Student: How does a binder grip a surface where acidic side chains crowd around a few greasy and aromatic ones? The target is a bacterial N-acetyltransferase: MPVIDYVFRAAQSCEVAEIFGLYVERVRWMDENNINQWNTTGYLERYPVSYYKEQCELGTLYILLNANDGKLAGAVVLYQSDDRWLDKADVPAYYIHNLVTAPGVKGAGVRIIEESERLGIEHGKHCMRLDCAEDNIYLNEYYASKGYVEAGRCKDGLYVGIRREKRLPVIISRL

The starting binder is a nanobody, numbered sequentially along its chain: DVQLQASGGGSVQAGGSLRLSCVASQNMSMRNTMGWYRQVPGSQRERVALIQGGDVSQAGSVEGRFTISRDNAKNSIYLQMNNLKPEDSAVYYCRARSRGEYWGQGTQVTVSS

In silico complex, binder last:
């Protein structure tokens, strides 16, 4: 695998419009490839540009940048709580939401997940959590292959998701 | 279709404290962003504080003095305002994002020197 030098950091408010463009482009890509997910569920109406501005202000919106040319490679929103996980809320965790990659940037999704896990360790989180649609076999197999173990189901209207979590290394504090 | 009722405003001398409350007419998910904004006549509304689950943010001008909090059982958010200054005088509005954007009618805060 070629190693691309990346920067992973919180977004700045002036970057939000460009970040939102990634989601618009992903919805267009789903239409072009006959995929029925974000493009058929009103994703952009539910997560408009003002949502990402709020996440930026909350410090939960992160971006991956190519360190050599500064180009945006992807974005993610990391919550610290999620009511889909109330039964396990006593464990400190990051909750991965709104993960998107720029077209043609191979491995950006993997890198965003790795950087998010690294951030979780740095910030004292014991696990990473997410949910994905139960009928998305590819994404479920993908996260399982990355160590995200099934942790039950969740429902939100017509959405039925599989909850997944990955334990982060327990680091004995020396510093 | 979400109704927001803000209360707790009033008049106070500089250095004083107030606590604002905002009650939503229905349960709000921890994934929904709620917050407080304020407006002085002739100016645009400015963000004061946001809360989404365990994530909070305060504007730099109120950092260390104002604290936003949420009580999901009461469908409420609060703004504890300490060490108030005359420049904090404004109408304070609560806001919620759900399927749409919803605003309360506001509560007046007046801080005299």
């Amino acid at each position: 695998m070629p190693v691309i030098d990346y920067v992973f950091r919180a977004a700045q408010s002036c970057e939000v419009a460009e970040i939102f463009g990634l989601y618009v482009e992903r919805v267009r890509w789903m239409d072009e490839n006959n995929i029925n997910q974000w493009n058929t569920t009103g994703y952009l109406e539910r997560y408009p540009v003002s949502y990402y501005k709020e996440q930026c202000e909350l410090g939960t919106l992160y971006i991956l940048l190519n360190a050599n040319d500064g180009k945006l490679a992807g974005a993610v929103v990391l919550y610290q709580s999620d009511d889909r996980w109330l039964d396990k809320a006593d464990v400190p965790a990051y909750y991965i939401h709104n993960l998107v990659t720029a077209p043609g940037v191979k491995g950006a999704g993997v890198r965003i997940i790795e950087e998010s896990e690294r951030l979780g360790i740095e910030h004292g989180k014991h696990c990473m959590r997410l949910d994905c649609a139960e009928d998305n076999i590819y994404l479920n197999e993908y996260y399982a292959s990355k160590g995200y173990v099934e942790a039950g189901r969740c429902k939100d209207g017509l959405y039925v998701g599989i909850r997944r979590e990955k334990r982060l290394p327990v680091i004995i504090s020396r510093l | 279709d979400v109704q927001l009722q803000a209360s707790g405003g009033g008049s106070v001398q500089a250095g004083g404290s107030l606590r604002l409350s905002c009650v939503a007419s229905q349960n709000m998910s921890m994934r929904n962003t709620m917050g407080w904004y304020r407006q002085v006549p002739g100016s645009q509304r400015e963000r004061v504080a946001l809360i989404q689950g365990g994530d909070v943010s305060q504007a730099g001008s109120v950092e260390g003095r104002f604290t936003i909090s949420r009580d999901n059982a009461k469908n409420s958010i609060y703004l504890q305002m300490n060490n108030l200054k005359p420049e904090d005088s404004a109408v304070y509005y609560c806001r919620a994002r759900s399927r749409g954007e919803y605003w309360g009618q506001g509560t007046q805060v007046t801080v005299s020197s």

Tutor: It must accommodate the target's helical stretch around Y51, E54, E57 and L58, and an acidic loop carrying D82 and D83. All structures and binding effects here are computed estimates, untested by experiment.

Student: For the first trial, what should G54R+V56A in CDR2 do to target engagement?

Tutor: Probably strengthen it, so this becomes the best design so far. Binder R54 keeps glycine's backbone hydrogen bond to target S81 and also rests against that residue, which may help. Position 56 only grazes target L58 either way.

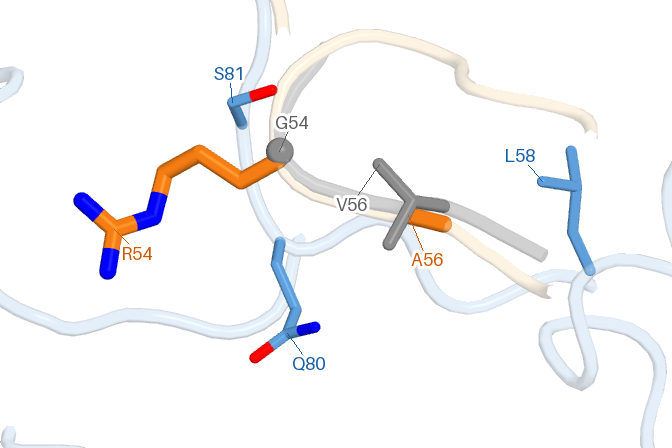
G54R+V56A beside target L58, Q80 and S81, with old side chains gray, new ones orange and target residues blue. Only one of the repeated predictions is pictured each time, with dashes for its possible hydrogen bonds; the text follows the consensus of the predictions, so the two can differ.

Student: Does R54I+D55T improve binding, or is it a liability?

Tutor: Neither, by prediction, so it is not kept. Binder I54 adds packing on target Q80, while T55 still hydrogen-bonds to Q80 but shifts its packing to target L58. Lost hydrogen bonds from binder T33 and Q52 may offset the gains.

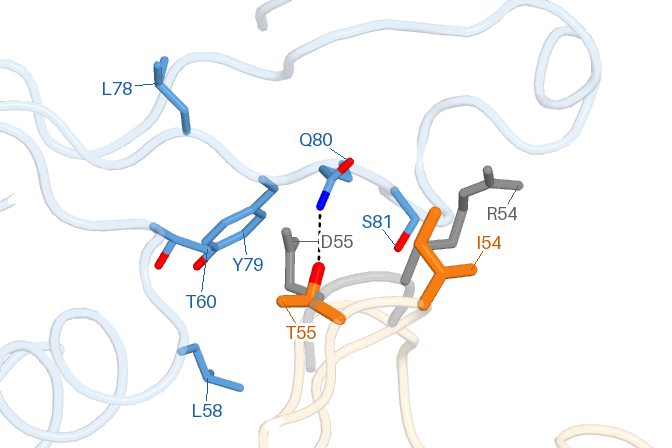
R54I+D55T near target L58, T60, Q80 and S81.

Student: Any benefit from M30L+T33I+R54I+D55T?

Tutor: Yes, a predicted benefit, and all four carry forward. The CDR2 pair was neutral alone, which points to the CDR1 additions. Binder I33 gives up threonine's hydrogen bond to target E54 but reaches target Y51 and L58, plausibly burying more nonpolar surface. Binder L30 retains methionine's hold on target D83, though not L86.

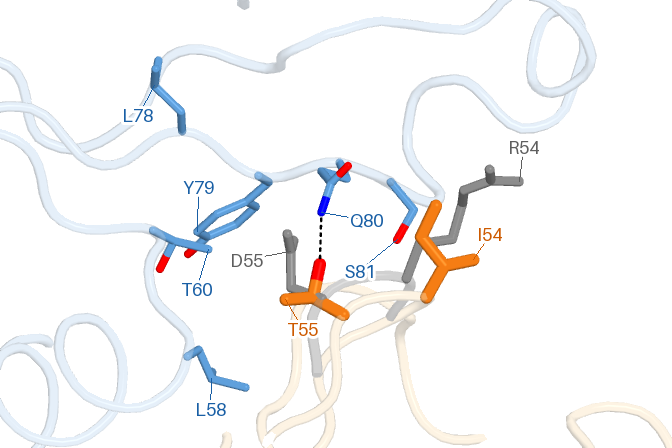
R54I+D55T against target L58, Y79, Q80 and S81.

Student: How does predicted affinity change with N32D+R95S?

Tutor: It rises, making this the best design so far. The contacts don't explain why: binder position 32 has no steady partner before or after, and S95 in CDR3 forfeits arginine's salt bridge to target E54.

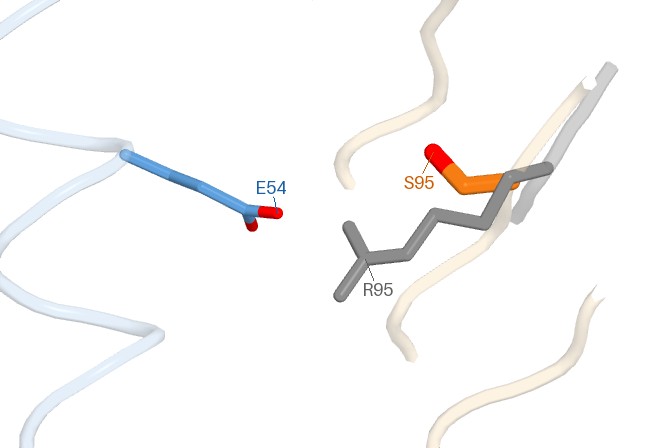
R95S beside target E54.

Student: Is R31I+R99G worse than the best design so far?

Tutor: Yes, far worse in the model, and it is dropped. Binder R31 lies against target Y79 and forms salt bridges with D82 and D156; isoleucine makes no lasting contact. That loss likely outweighs any relief from removing binder R99's positive charge near target R46.

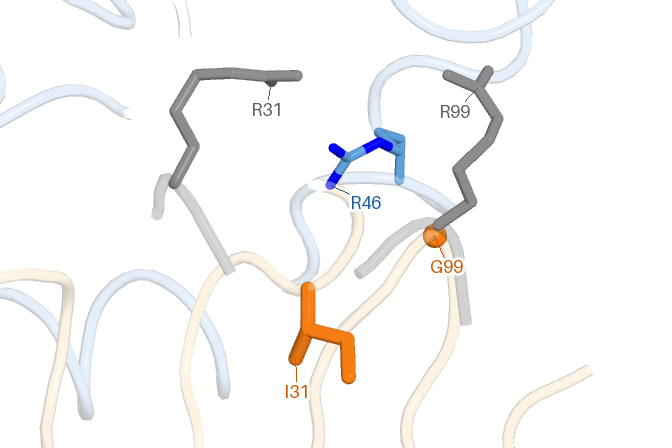
R31I+R99G near target R46, with the earlier binder superimposed on the new pose.

Student: What happens to affinity with L50M+S98F?

Tutor: Predicted affinity falls sharply, so neither stays. Binder M50 covers target E54, E57 and L58, as leucine does. Binder F98 loses the backbone hydrogen bond to target R46, and binder I33 slips off target Y51. Either substitution could be disturbing the fit.

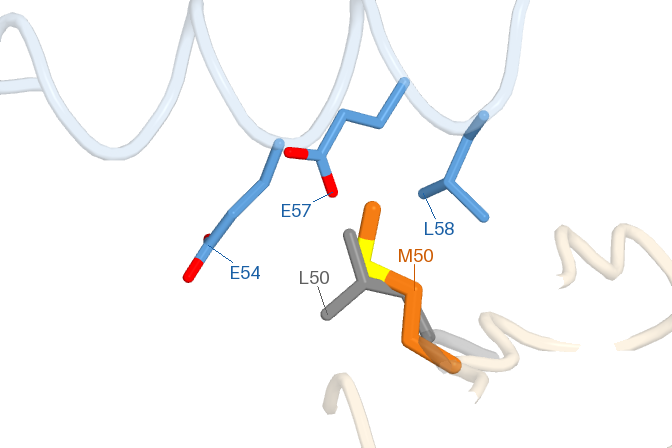
L50M against target E54, E57 and L58.

Student: What would you predict for T55L+R97V?

Tutor: Probably weaker engagement, so we leave it. Binder L55 still touches target L58 but cannot hydrogen-bond to Q80. Binder V97 still touches target Y51 but loses arginine's hydrogen bond to S50 and salt bridge to E54. Greasy contact alone seems a poor replacement for these polar links.

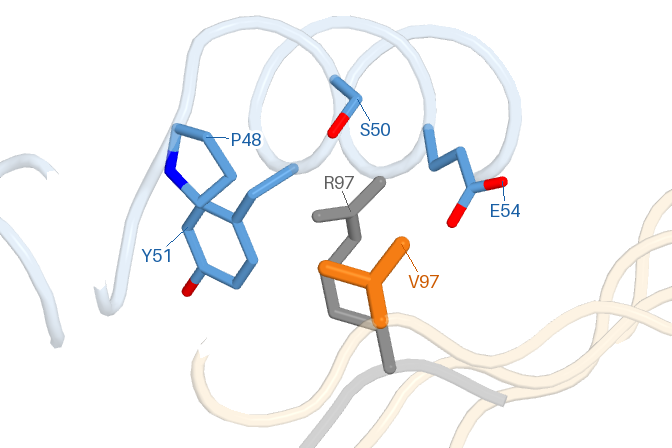
R97V beside target S50, Y51 and E54.

Student: Is S29K+R31I a help or a liability?

Tutor: A large predicted liability, and it is discarded. Binder K29 swaps serine's hydrogen bond to target D83 for contact with L86. Binder I31 loses the salt bridges, and neighboring L30 lets go of target D83, suggesting that CDR1's grip loosens as a unit.

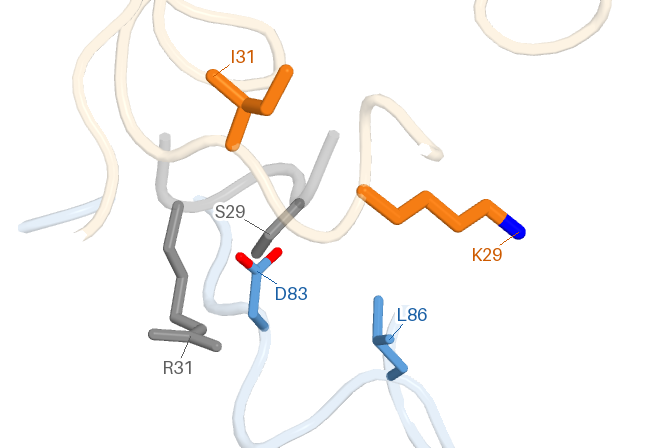
S29K+R31I near target D83 and L86, with the earlier binder superimposed on the new pose.

Student: Is anything gained from S95R+R97E+S98A+R99G in CDR3?

Tutor: No predicted benefit or harm, so nothing changes. Binder E97 preserves arginine's contacts with target S50 and Y51 but brings a negative charge near E54. The restored binder R95 pairs with target E54, perhaps compensating. Binder A98 and G99 only brush target R46.

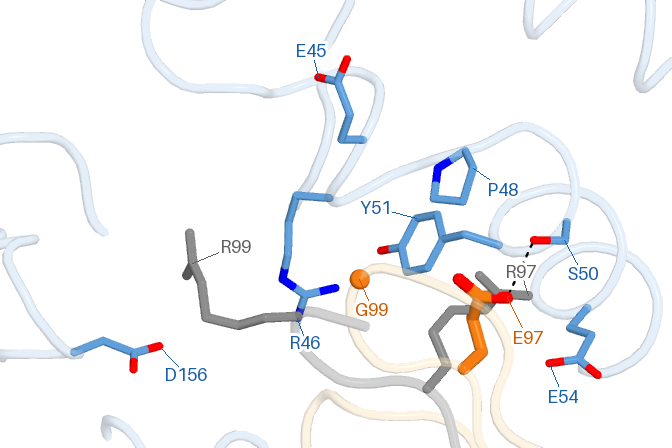
R97E+R99G near target R46, S50, Y51 and E54.

Student: Where does predicted affinity go with I33S+I51T?

Tutor: It falls, and the pair is rejected. Binder S33 hydrogen-bonds to target E54 but abandons isoleucine's packing across Y51, Q55 and L58. Binder position 51 hardly meets the target either way, so lost coverage at 33 is the likelier cause.

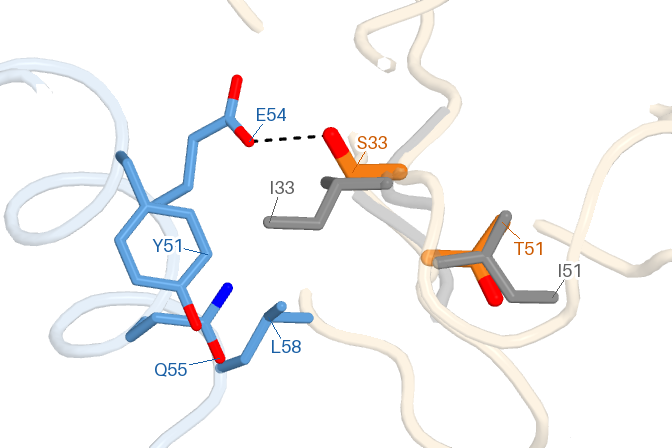
I33S+I51T beside target Y51, E54, Q55 and L58.

Student: Does T55D+R99G bind worse than the best design so far?

Tutor: Yes, it is predicted to, and is set aside. Binder D55 keeps the hydrogen bond to target Q80 but leaves L58 for T60 and Q80, while G99 scarcely reaches target R46. Threonine may suit this design because it offers a methyl group as well as a hydroxyl.

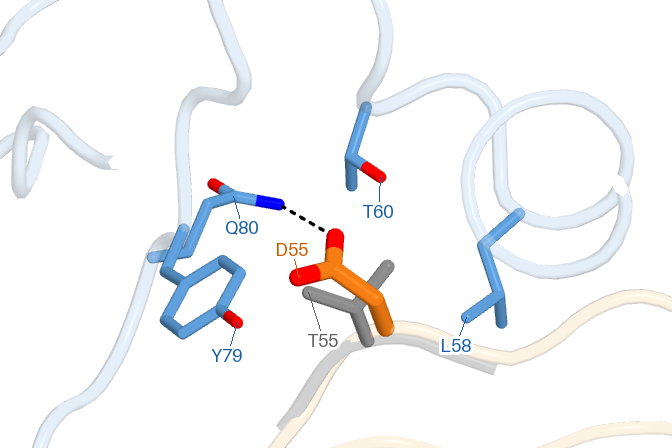
T55D near target L58, T60 and Q80.

Student: What happens on introducing I54T+T55Y+A56D+S57V?

Tutor: Modeled affinity drops steeply, so none is kept. Binder Y55 spreads over target L58, T60 and Q80, but CDR2 loses hydrogen bonds from position 54 to target S81, from 55 to target Q80, and from 57 to target E57's backbone. Binder D56 stays peripheral. Added bulk apparently cannot make up the difference.

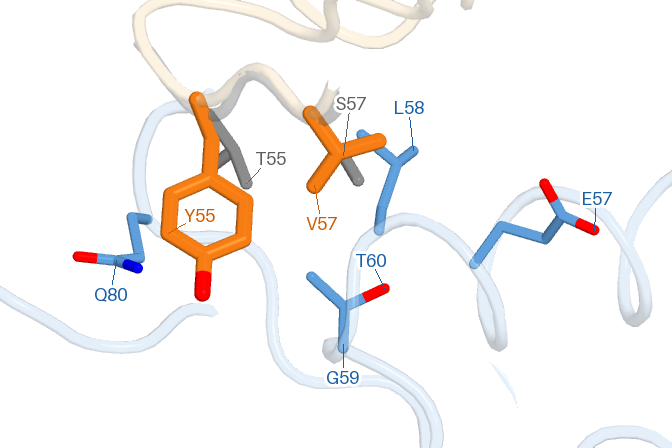
T55Y+S57V against target E57, L58, T60 and Q80.

Student: What do you expect from I54G+T55D+A56T+S98A?

Tutor: Probably weaker engagement, so it goes no further. Binder G54 loses the packing on target Q80 and the hydrogen bond to S81, and D55 again leaves target L58. Binder T56 remains marginal and A98 keeps its backbone bond to target R46, so positions 54 and 55 look more responsible.

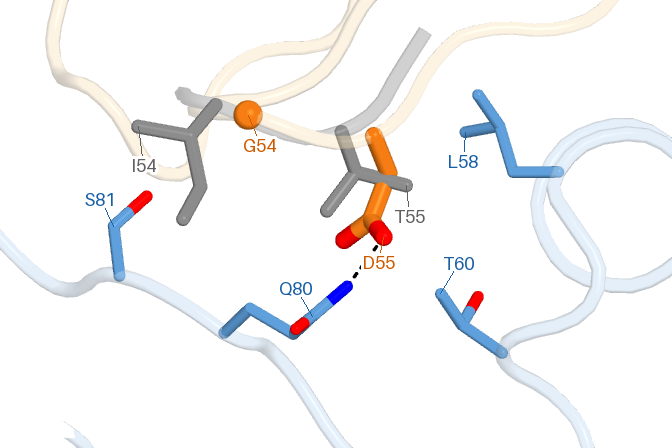
I54G+T55D near target L58, T60, Q80 and S81.

Student: Does R31F+I33L improve binding or harm it?

Tutor: It is predicted to harm it badly, and is dropped. Binder F31 finds no steady partner, so an aromatic ring seems no stand-in for arginine's charge. Binder L33 retains only target E54 from isoleucine's footprint, through either its different branching or a shifted loop.

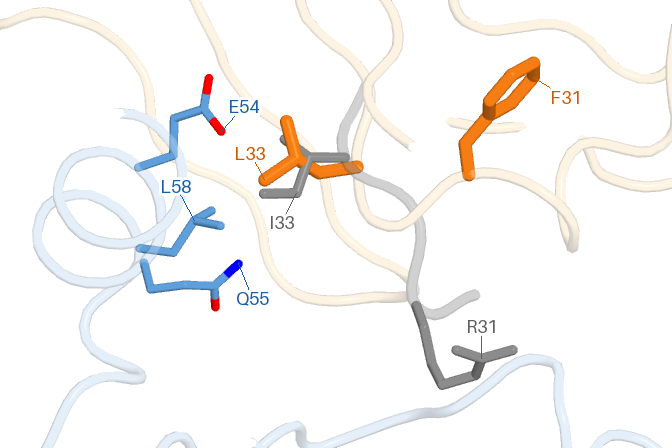
R31F+I33L near target E54, Q55 and L58, with the earlier binder superimposed on the new pose.

Student: Any binding benefit from L50A+S57P?

Tutor: None; it is a severe predicted liability and is discarded. No reliable bound arrangement emerges, so new contacts can't be read. Alanine may leave a gap where binder L50 covers target E54, E57 and L58. Proline removes binder S57's hydroxyl and could distort the backbone.

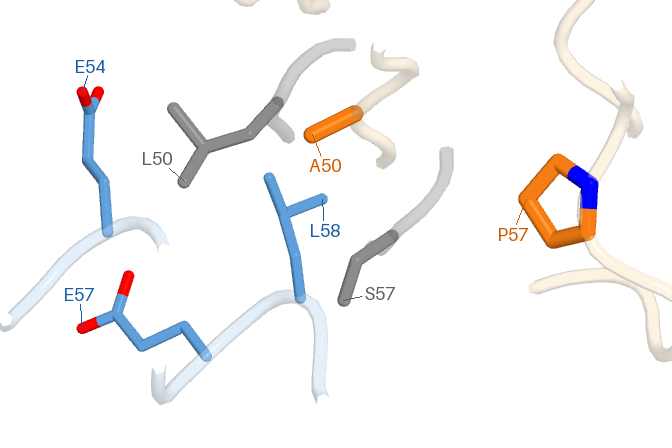
L50A+S57P beside target E54, E57 and L58.

Student: What change in predicted affinity follows S98A+R99G?

Tutor: It holds steady, and the best design so far stands. Binder position 98 loses its backbone bond to target R46, while 99 sheds a repulsion with it. These may cancel, or both be minor. This shifts suspicion toward R31I and T55D in their earlier pairings with R99G.

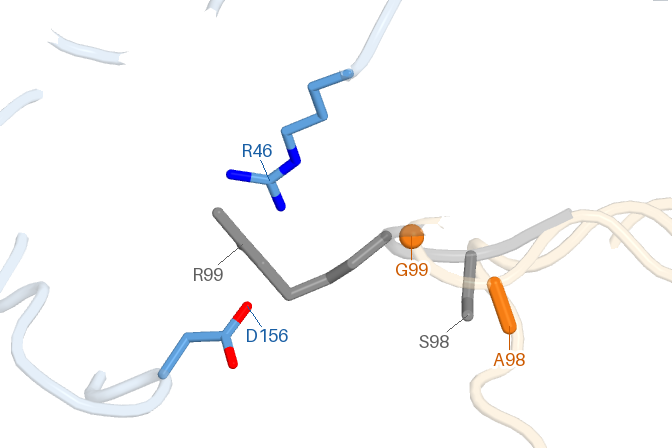
S98A+R99G near target R46 and D156.

Student: Is R31K+L50Q worse than the best design so far?

Tutor: Yes, far worse by prediction, so it isn't adopted. Binder K31 still reaches target Y79 and D156 but misses D82, perhaps lacking arginine's broad charged head. Polar Q50 only skims the target helix that leucine covers. Their separate costs are unknown.

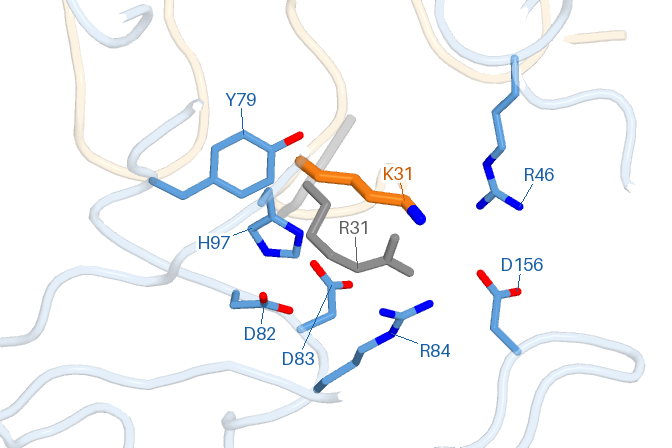
R31K among target Y79, D82, R84 and D156.

Student: What happens to affinity with Q52S+S98E+R99D+E101W?

Tutor: Predicted affinity plunges, and the variant is rejected. The model gives no trustworthy placement, so explanations are tentative. Binder S52 may be too short to replace glutamine's hydrogen bond to target Q55 and contact with Y79. New acids in CDR3 might suit target R46 yet clash with nearby carboxylates, and W101 trades a repulsion with target E54 for considerable bulk.

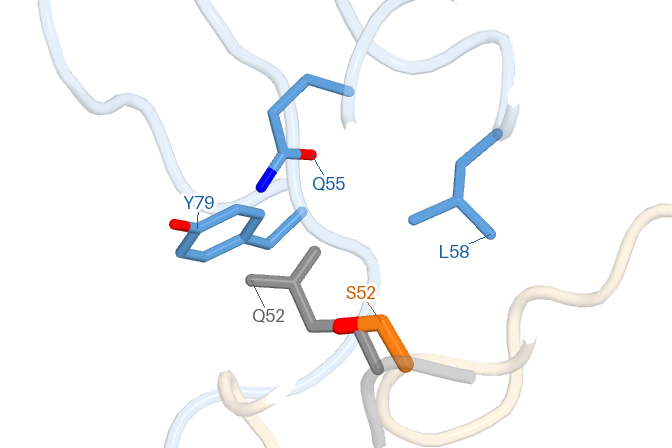
Q52S beside target Q55, L58 and Y79.

Student: Which design comes out best overall?

Tutor: The one from trial 4, carrying M30L+N32D+T33I+G54I+D55T+V56A+R95S relative to the start. Its predicted binding is far better, with a confidently modeled interface: DVQLQASGGGSVQAGGSLRLSCVASQNMSLRDIMGWYRQVPGSQRERVALIQGITASQAGSVEGRFTISRDNAKNSIYLQMNNLKPEDSAVYYCSARSRGEYWGQGTQVTVSS

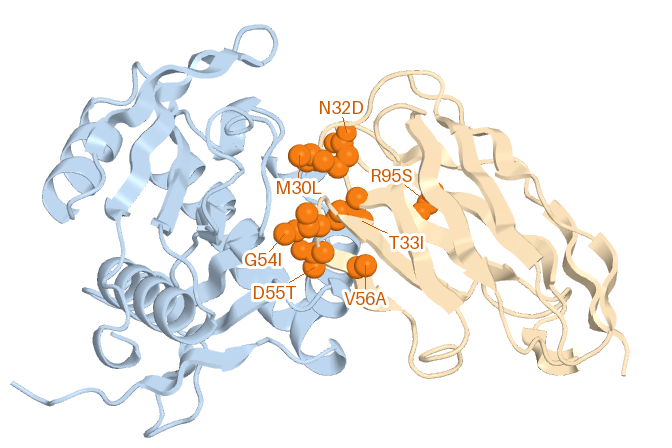
The final complex, with the target pale blue, the binder pale orange and side chains that differ from the start as orange spheres.

Student: So what does this target want from a binder?

Tutor: The predictions favor arginine at binder position 31, reaching target D82 and D156, with S29 and the backbone of L30 holding target D83. Over the helix around target L58, they favor isoleucine at 33 and leucine at 50. In the binder's CDR2, they favor I54 against target Q80 and S81, with polar Q52, T55 and S57 supplying hydrogen bonds as well as packing.

Target E54 has a binder arginine as partner in the better designs, at 97 or 95, while alanine at 98 with glycine at 99 is tolerated. The predictions argue against replacing R31, shrinking 33 or 50, or trading CDR2's hydrogen bonds for bulk, though these lessons all come from substitutions made in combination.